Q: Which surface of yeast EGO2 does this antibody Fv cover?

Target: MEAEKQSDIKGTIAFDTHGNVIESTGVGSQRIEDIGDLSKVTLDAEGFAQVQGDSLLVHLYKRNDITLAVYTSAQ

Starting Fv: VH: EVQLVQSGAEVKKPGSSVKVSCKASGYTFSGSLISWVRQAPGQGLEWMGEIVPPFDITYYAQKFQGRVTITADESTSTAYMELSSLRSEDTAVYYCARDSLRDDSGLDYWGQGTLVTVSS VL: NFMLTQPHSVSESPGKTVTISCTRSSGSIRSVYVQWYQQRPGSAPTTVIYRDDERPSGVPDRFSGSIDSSSNSASLTISGLKTEDEADYYCQSWDVSYLVDVFGGGTKLTVL

Predicted starting complex, target first:
């Protein structure tokens, strides 16, 4: 088996339960306005969600009462 | 019951690579993260990196960036850690551990550890 | 990246109370949860405290965790010390800025 291809992270946003930005990187720093919509996304039973954008895929999960939005290339 | 069972001990020469496996059972593999933590003889715990299996996203400690690759195979519920360009200071016990994000309980289940010895 | 600093060793007599500190070098200790792990020789670590002050099922209530914002530190307190508590103890938290976990250097507890 060949090594699996790792997802290419383009940026991140970490925000708290009130929608305040804790940290942002890469394209995430240009997309802070996404928090309003992302905070309304329902995570699945395991605590994960994905949101498809135009050119970006957003992976969501929560840790330490902080929501991580991880932006990768859309497929 | 949650179990993480790791591959057996290995003896390696400097400059080679090692790949340690961690087979998970007793829970939904894609519902938790898997971290890799090592411990050199007489030393503390050192976090190496982790994988988010449903997204195939990895995070690495800066010290290991470029030498470590963490992967997961959901069909076998197995995570892997490969460390390349081995040196004698890489001699350690390597642990996999589950991070269940639902409870924020940190690393709640640990594998038994895999001793990797790097010697000429 | 922040560091978590623990004393190298602590010791105390059976029946007494010991406190192990874990001081965060930068950023607030309260920004993320702190976990504490116990490791006996030859064994994998096990959790004794998570989410700053919660105990997993099966961990005695003589183990407690706390946070002190003024010193930017977490503490593990073990009351009614038993010889079986002799182990290494590690604190751990998450670095949100780099998305990595950080362990303290570890503390060897000796029960004399």
């Amino acid at each position: 088996m060949e090594a699996e291809k790792q997802s290419d992270i383009k940026g991140t946003i970490a925000f708290d339960t009130h929608g305040n930005v804790i940290e942002s990187t890469g394209v995430g720093s240009q997309r802070i306005e996404d928090i309003g919509d992302l905070s309304k996304v329902t995570l699945d039973a395991e605590g994960f969600a994905q949101v498809q954008g135009d050119s970006l895929l957003v992976h969501l999960y929560k840790r330490n009462d902080i929501t991580l939005a991880v932006y990768t290339s859309a497929q | 019951e949650v179990q993480l069972v790791q591959s057996g001990a290995e003896v390696k020469k400097p400059g080679s690579s090692v790949k340690v496996s961690c087979k998970a059972s007793g829970y939904t593999f894609s519902g938790s993260l898997i971290s890799w933590v090592r411990q050199a003889p007489g030393q503390g715990l050192e976090w190496m990196g982790e994988i988010v299996p449903p997204f195939d996203i990895t995070y690495y400690a800066q010290k290991f960036q470029g030498r470590v690759t963490i992967t997961a195979d959901e069909s076998t519920s197995t995570a892997y850690m490969e460390l390349s360009s081995l040196r004698s200071e890489d001699t350690a016990v390597y642990y996999c551990a589950r991070d269940s994000l639902r409870d924020d309980s940190g690393l709640d289940y640990w594998g038994q550890g895999t001793l990797v010895t790097v010697s000429s | 990246n922040f560091m978590l600093t623990q004393p190298h060793s602590v010791s105390e007599s059976p029946g007494k109370t010991v406190t192990i500190s874990c001081t965060r070098s930068s950023g607030s200790i309260r920004s993320v949860y702190v976990q504490w792990y116990q490791q006996r020789p030859g064994s994998a670590p096990t959790t004794v405290i998570y989410r700053d002050d919660e105990r997993p099922s099966g961990v005695p209530d003589r183990f407690s965790g706390s946070i002190d914002s003024s010193s930017n530190s977490a503490s593990l307190t073990i009351s009614g010390l038993k010889t079986e508590d002799e182990a290494d103890y590690y604190c751990q938290s998450w670095d949100v800025s780099y998305l990595v976990d950080v362990f303290g250097g570890g503390t060897k507890l000796t029960v004399l």

A: It covers several strands and their adjoining loops, including the target's hydrophobic F48, Y61, I66 and L68 and charged E23, E46 and R63. Binder residues are marked heavy or light, and numbering is sequential along each chain. All structures are computed, and each outcome reflects a model's rating of the interface rather than a measurement.

Q: Each step is compared with the baseline, the best design so far. What do heavy T28H, L101W and D104R do?

A: The variant ranks far worse. In the baseline, heavy T28 touches target E46, heavy L101 lies against target F48, Y61 and R63, and heavy D104 hydrogen-bonds to the target's N64 backbone. The variant cannot be placed reliably, so contacts cannot explain the drop.

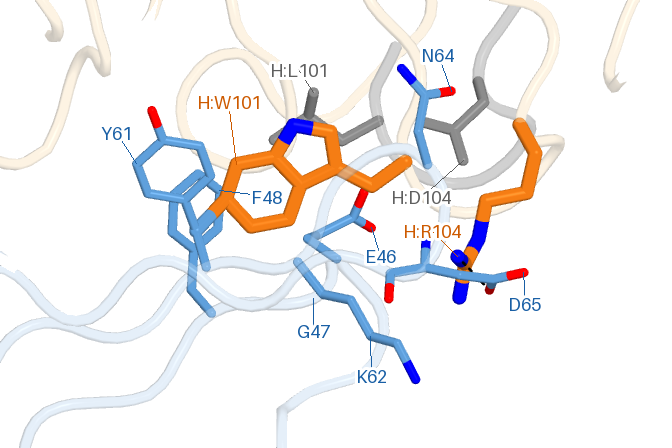
Heavy L101W and D104R near target F48, Y61 and N64, with old side chains gray, new ones orange and target residues blue. Dashes in these pictures mark polar contacts in a single prediction; a bond that most other predictions lack is treated as absent in the text.

Q: What about heavy F55Y, D56S and D104K?

A: They score far below the baseline. Heavy Y55 hydrogen-bonds to the target's A49 backbone but loses packing against L60 and Y61, heavy S56 still bonds to target S7, and heavy K104 lets go of target N64. The added hydroxyl may fit poorly, but the whole binder shifts and no swap is isolated.

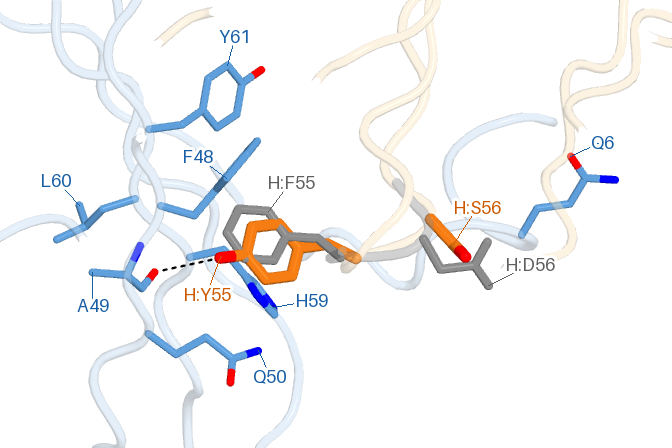
Heavy F55Y and D56S with target Q6, F48, A49, H59 and Y61.

Q: And heavy L101D with light V96A and S97R?

A: This is expected to be a far weaker binder. Light R97 forms a salt bridge with target E23, and light 96 stays marginal. Heavy D101 only grazes target F48, Y61 and R63, suggesting that a short, charged side chain poorly replaces leucine beside aromatic rings.

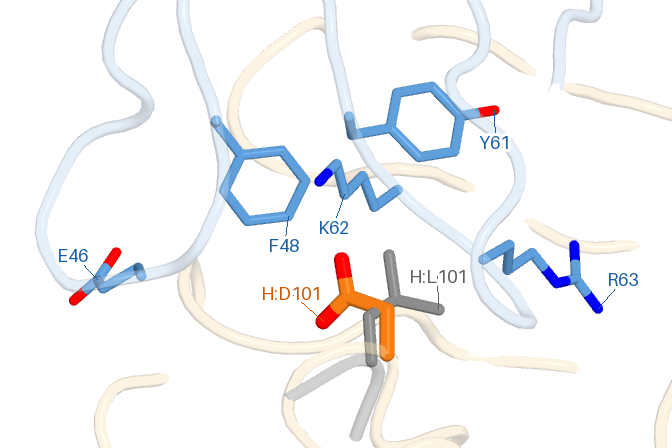
Heavy L101D with target E46, F48, Y61 and R63.

Q: How do heavy Y59I and light W94M and L99W fare?

A: They rank worse. Heavy I59 cannot keep tyrosine's hydrogen bond to target Y61, and light M94 loses tryptophan's reach to target I66 and L68. Light W99 covers those residues and bonds to Y61, apparently without compensating fully.

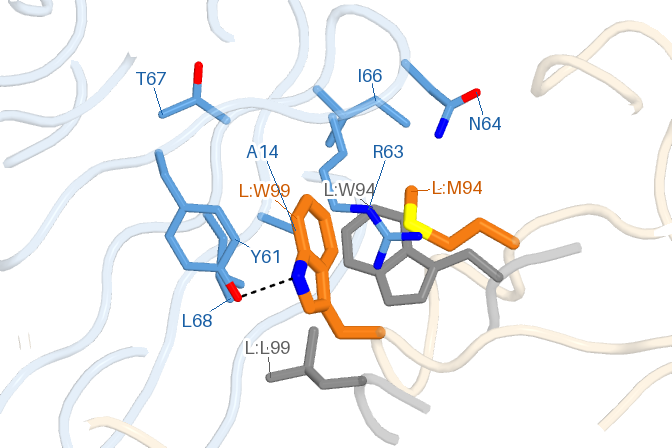
Light L99W and W94M with target Y61, R63, I66 and L68.

Q: What follows from heavy I57L with light S31L and V32T?

A: The design ranks better and becomes the baseline. Heavy L57 keeps target H59 and V70 while adding I9, light L31 reaches target I22, and light T32 still rests against target N64. Wider hydrophobic coverage plausibly helps, though the credit belongs to the set.

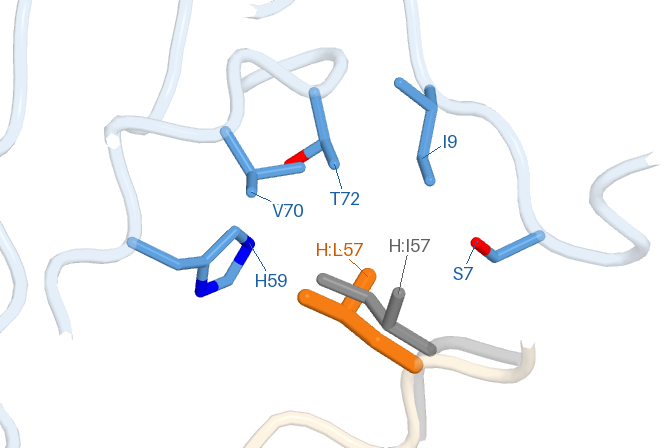
Heavy I57L with target I9, H59 and V70.

Q: And heavy P54V alone?

A: It scores slightly above the baseline and is kept. Valine meets target F48 as proline does, while heavy V52 loses its packing there. The contacts leave this small gain unexplained.

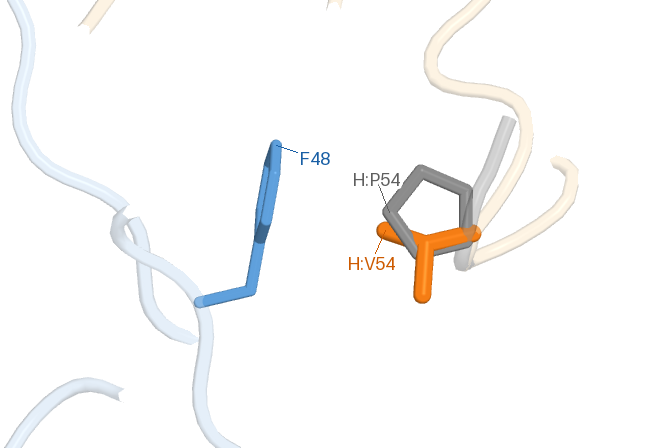
Heavy P54V beside target F48.

Q: What about heavy L57T with light L31W and W94D?

A: That step ranks far worse, with no dependable model of the complex. In the baseline, these positions cover hydrophobic target residues including I9, I22 and I66. Lost nonpolar surface, or extra bulk at light 31, could be responsible.

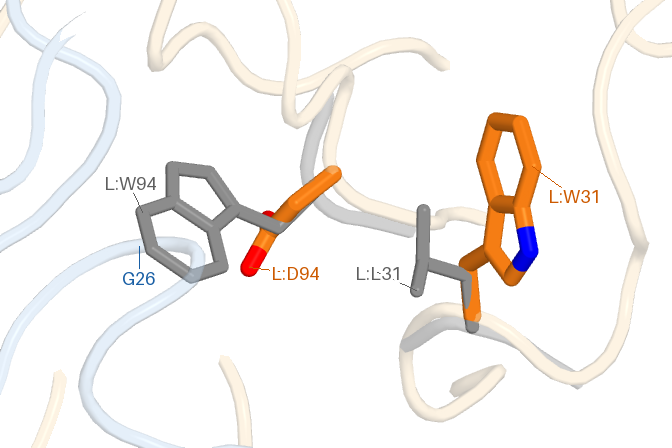
Light W94D and L31W with target G26, the old binder overlaid on the new pose.

Q: How do heavy T28R, S30L and S100Y compare?

A: Together they are expected to give a stronger binder, and they carry forward. Heavy 28 and 100 have no stable contact in the current baseline. Now heavy R28 forms a salt bridge with target E46, and heavy Y100 lies against the same glutamate. Heavy 30 still only brushes target F48, so engaging E46 is the likelier explanation.

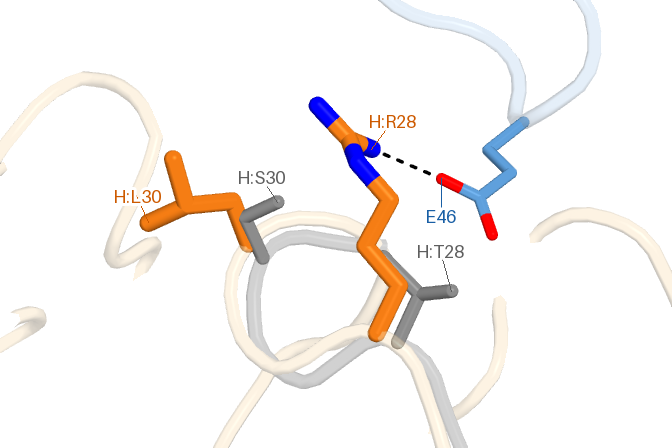
Heavy T28R and S30L with target E46.

Q: What happens with light T32H, W94D and Y98K?

A: The variant scores far below the baseline. The binder shifts, light H32 trades target N64 for E23, and light K98 hardly reaches the target. Light D94 hydrogen-bonds to target N64 but gives up tryptophan's packing against R63, N64 and I66. Both steps containing light W94D fall steeply, which implicates it without isolating it.

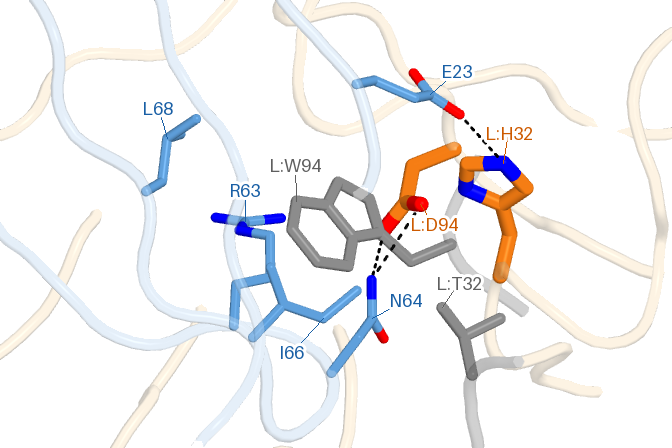
Light W94D and T32H with target E23, R63, N64 and I66.

Q: And heavy F55T by itself?

A: It ranks worse. Phenylalanine spans target F48, A49, Q50, H59, L60 and Y61, whereas threonine retains only H59. A small polar side chain seems unable to bridge these strands.

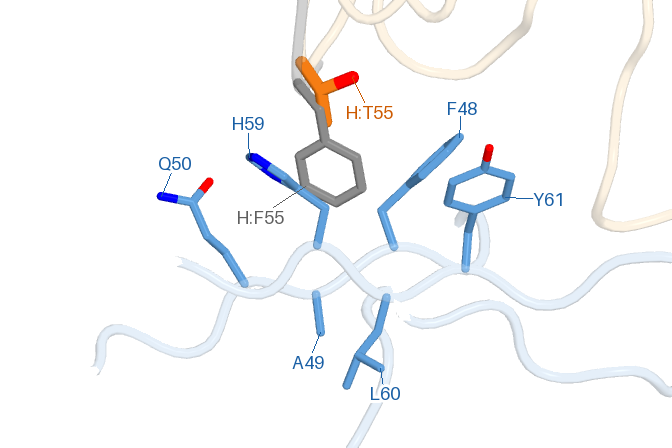
Heavy F55T with target F48, Q50, H59 and Y61.

Q: What do heavy R28H, L33N and R102A do?

A: They rank about level, so the baseline stays. Heavy H28 replaces the salt bridge to target E46 with a hydrogen bond and packing, heavy N33 largely withdraws from target F48, and heavy A102 still touches target E46. New contacts elsewhere, including a salt bridge from heavy D56 to target K5, may offset the losses.

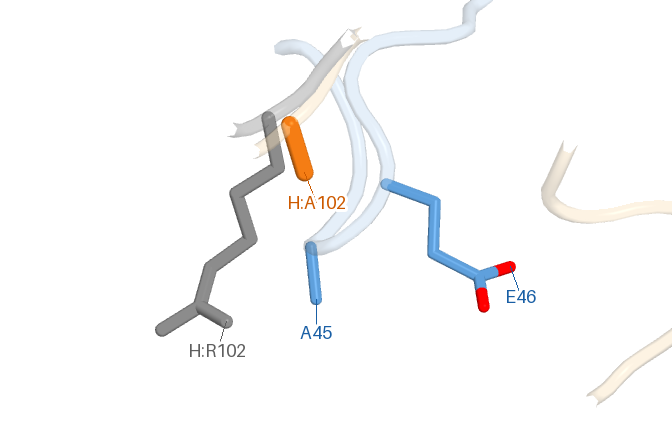
Heavy R102A with target A45 and E46.

Q: How about light Y98R?

A: It scores about the same and is not kept. Neither side chain holds a lasting contact with the target, which may be why the added charge matters little.

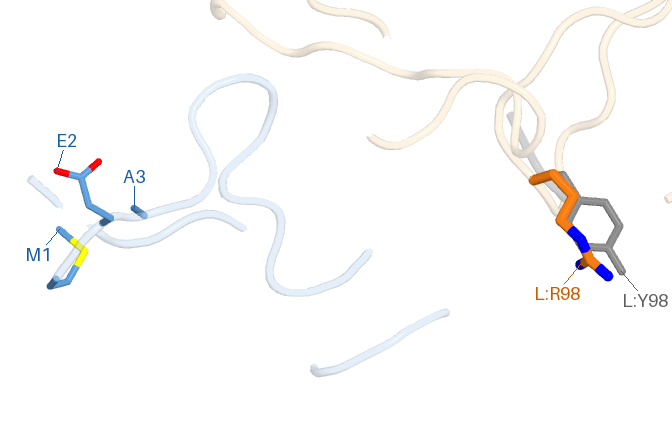
Light Y98R with target M1, E2 and A3.

Q: And light Y33H?

A: Predicted binding is essentially unchanged, and the baseline stands. Histidine loses the hydrogen bond to target D65 but keeps the backbone hydrogen bond and packing with target N64. The D65 bond therefore looks dispensable.

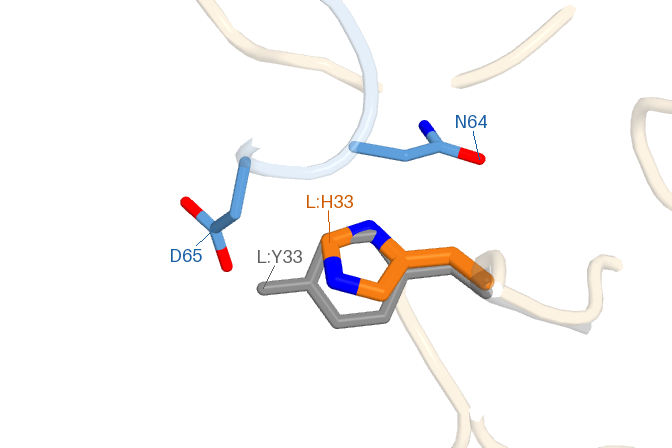
Light Y33H with target N64 and D65.

Q: What does light V100R do?

A: It ranks alongside the baseline and is left out. Neither valine nor arginine engages the target steadily, and new heavy-chain contacts with target Q6 bring no evident benefit.

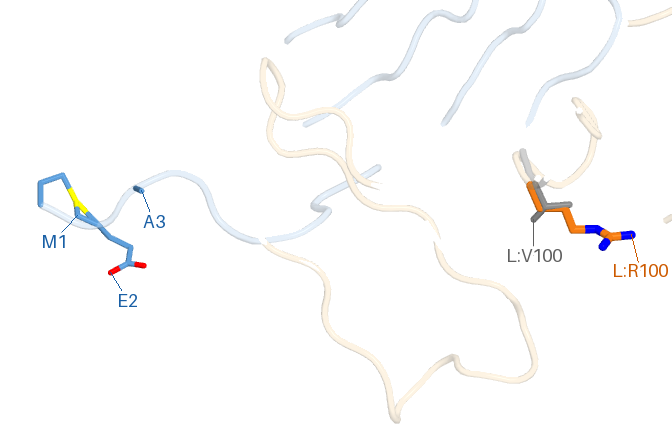
Light V100R with target M1, E2 and A3.

Q: Which design ranks best overall?

A: The one combining heavy T28R, S30L, P54V, I57L and S100Y with light S31L and V32T. It ranks far better than the start, and its interface is predicted with confidence.

Its sequence: VH: EVQLVQSGAEVKKPGSSVKVSCKASGYRFLGSLISWVRQAPGQGLEWMGEIVPVFDLTYYAQKFQGRVTITADESTSTAYMELSSLRSEDTAVYYCARDYLRDDSGLDYWGQGTLVTVSS VL: NFMLTQPHSVSESPGKTVTISCTRSSGSIRLTYVQWYQQRPGSAPTTVIYRDDERPSGVPDRFSGSIDSSSNSASLTISGLKTEDEADYYCQSWDVSYLVDVFGGGTKLTVL

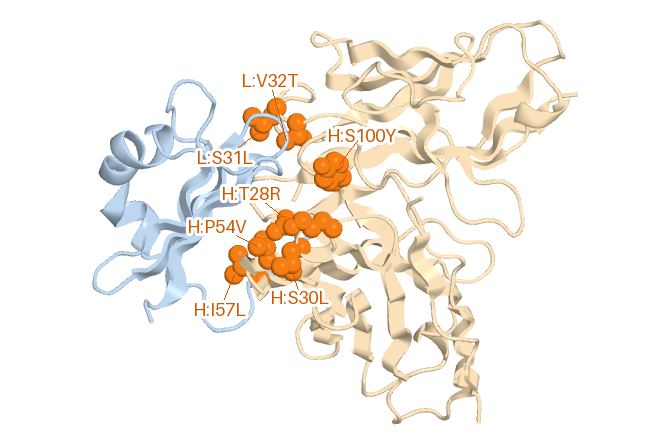
The whole final complex, with the target pale blue, the binder pale orange and side chains that differ from the start as orange spheres.

Q: What does this target want from a binder?

A: The predictions favor broad hydrophobic cover across the strands. Phenylalanine at heavy 55 has the most direct support, and valine has a slight edge over proline at heavy 54. Combined swaps point to tryptophan at light 94, leucines at heavy 57, heavy 101 and light 31, and partners for target E46, such as arginine at heavy 28 and tyrosine at heavy 100. The best design also keeps heavy Y59 bonded to target Y61 and surrounds target R63 with acidic heavy E50, heavy D99 and light D101, though no swap tests those acids.

Light 33, 98 and 100 appear tolerant of the single swaps tried. The predictions disfavor threonine at heavy 55 and, less certainly, aspartate in place of the large nonpolar side chains at heavy 101 and light 94.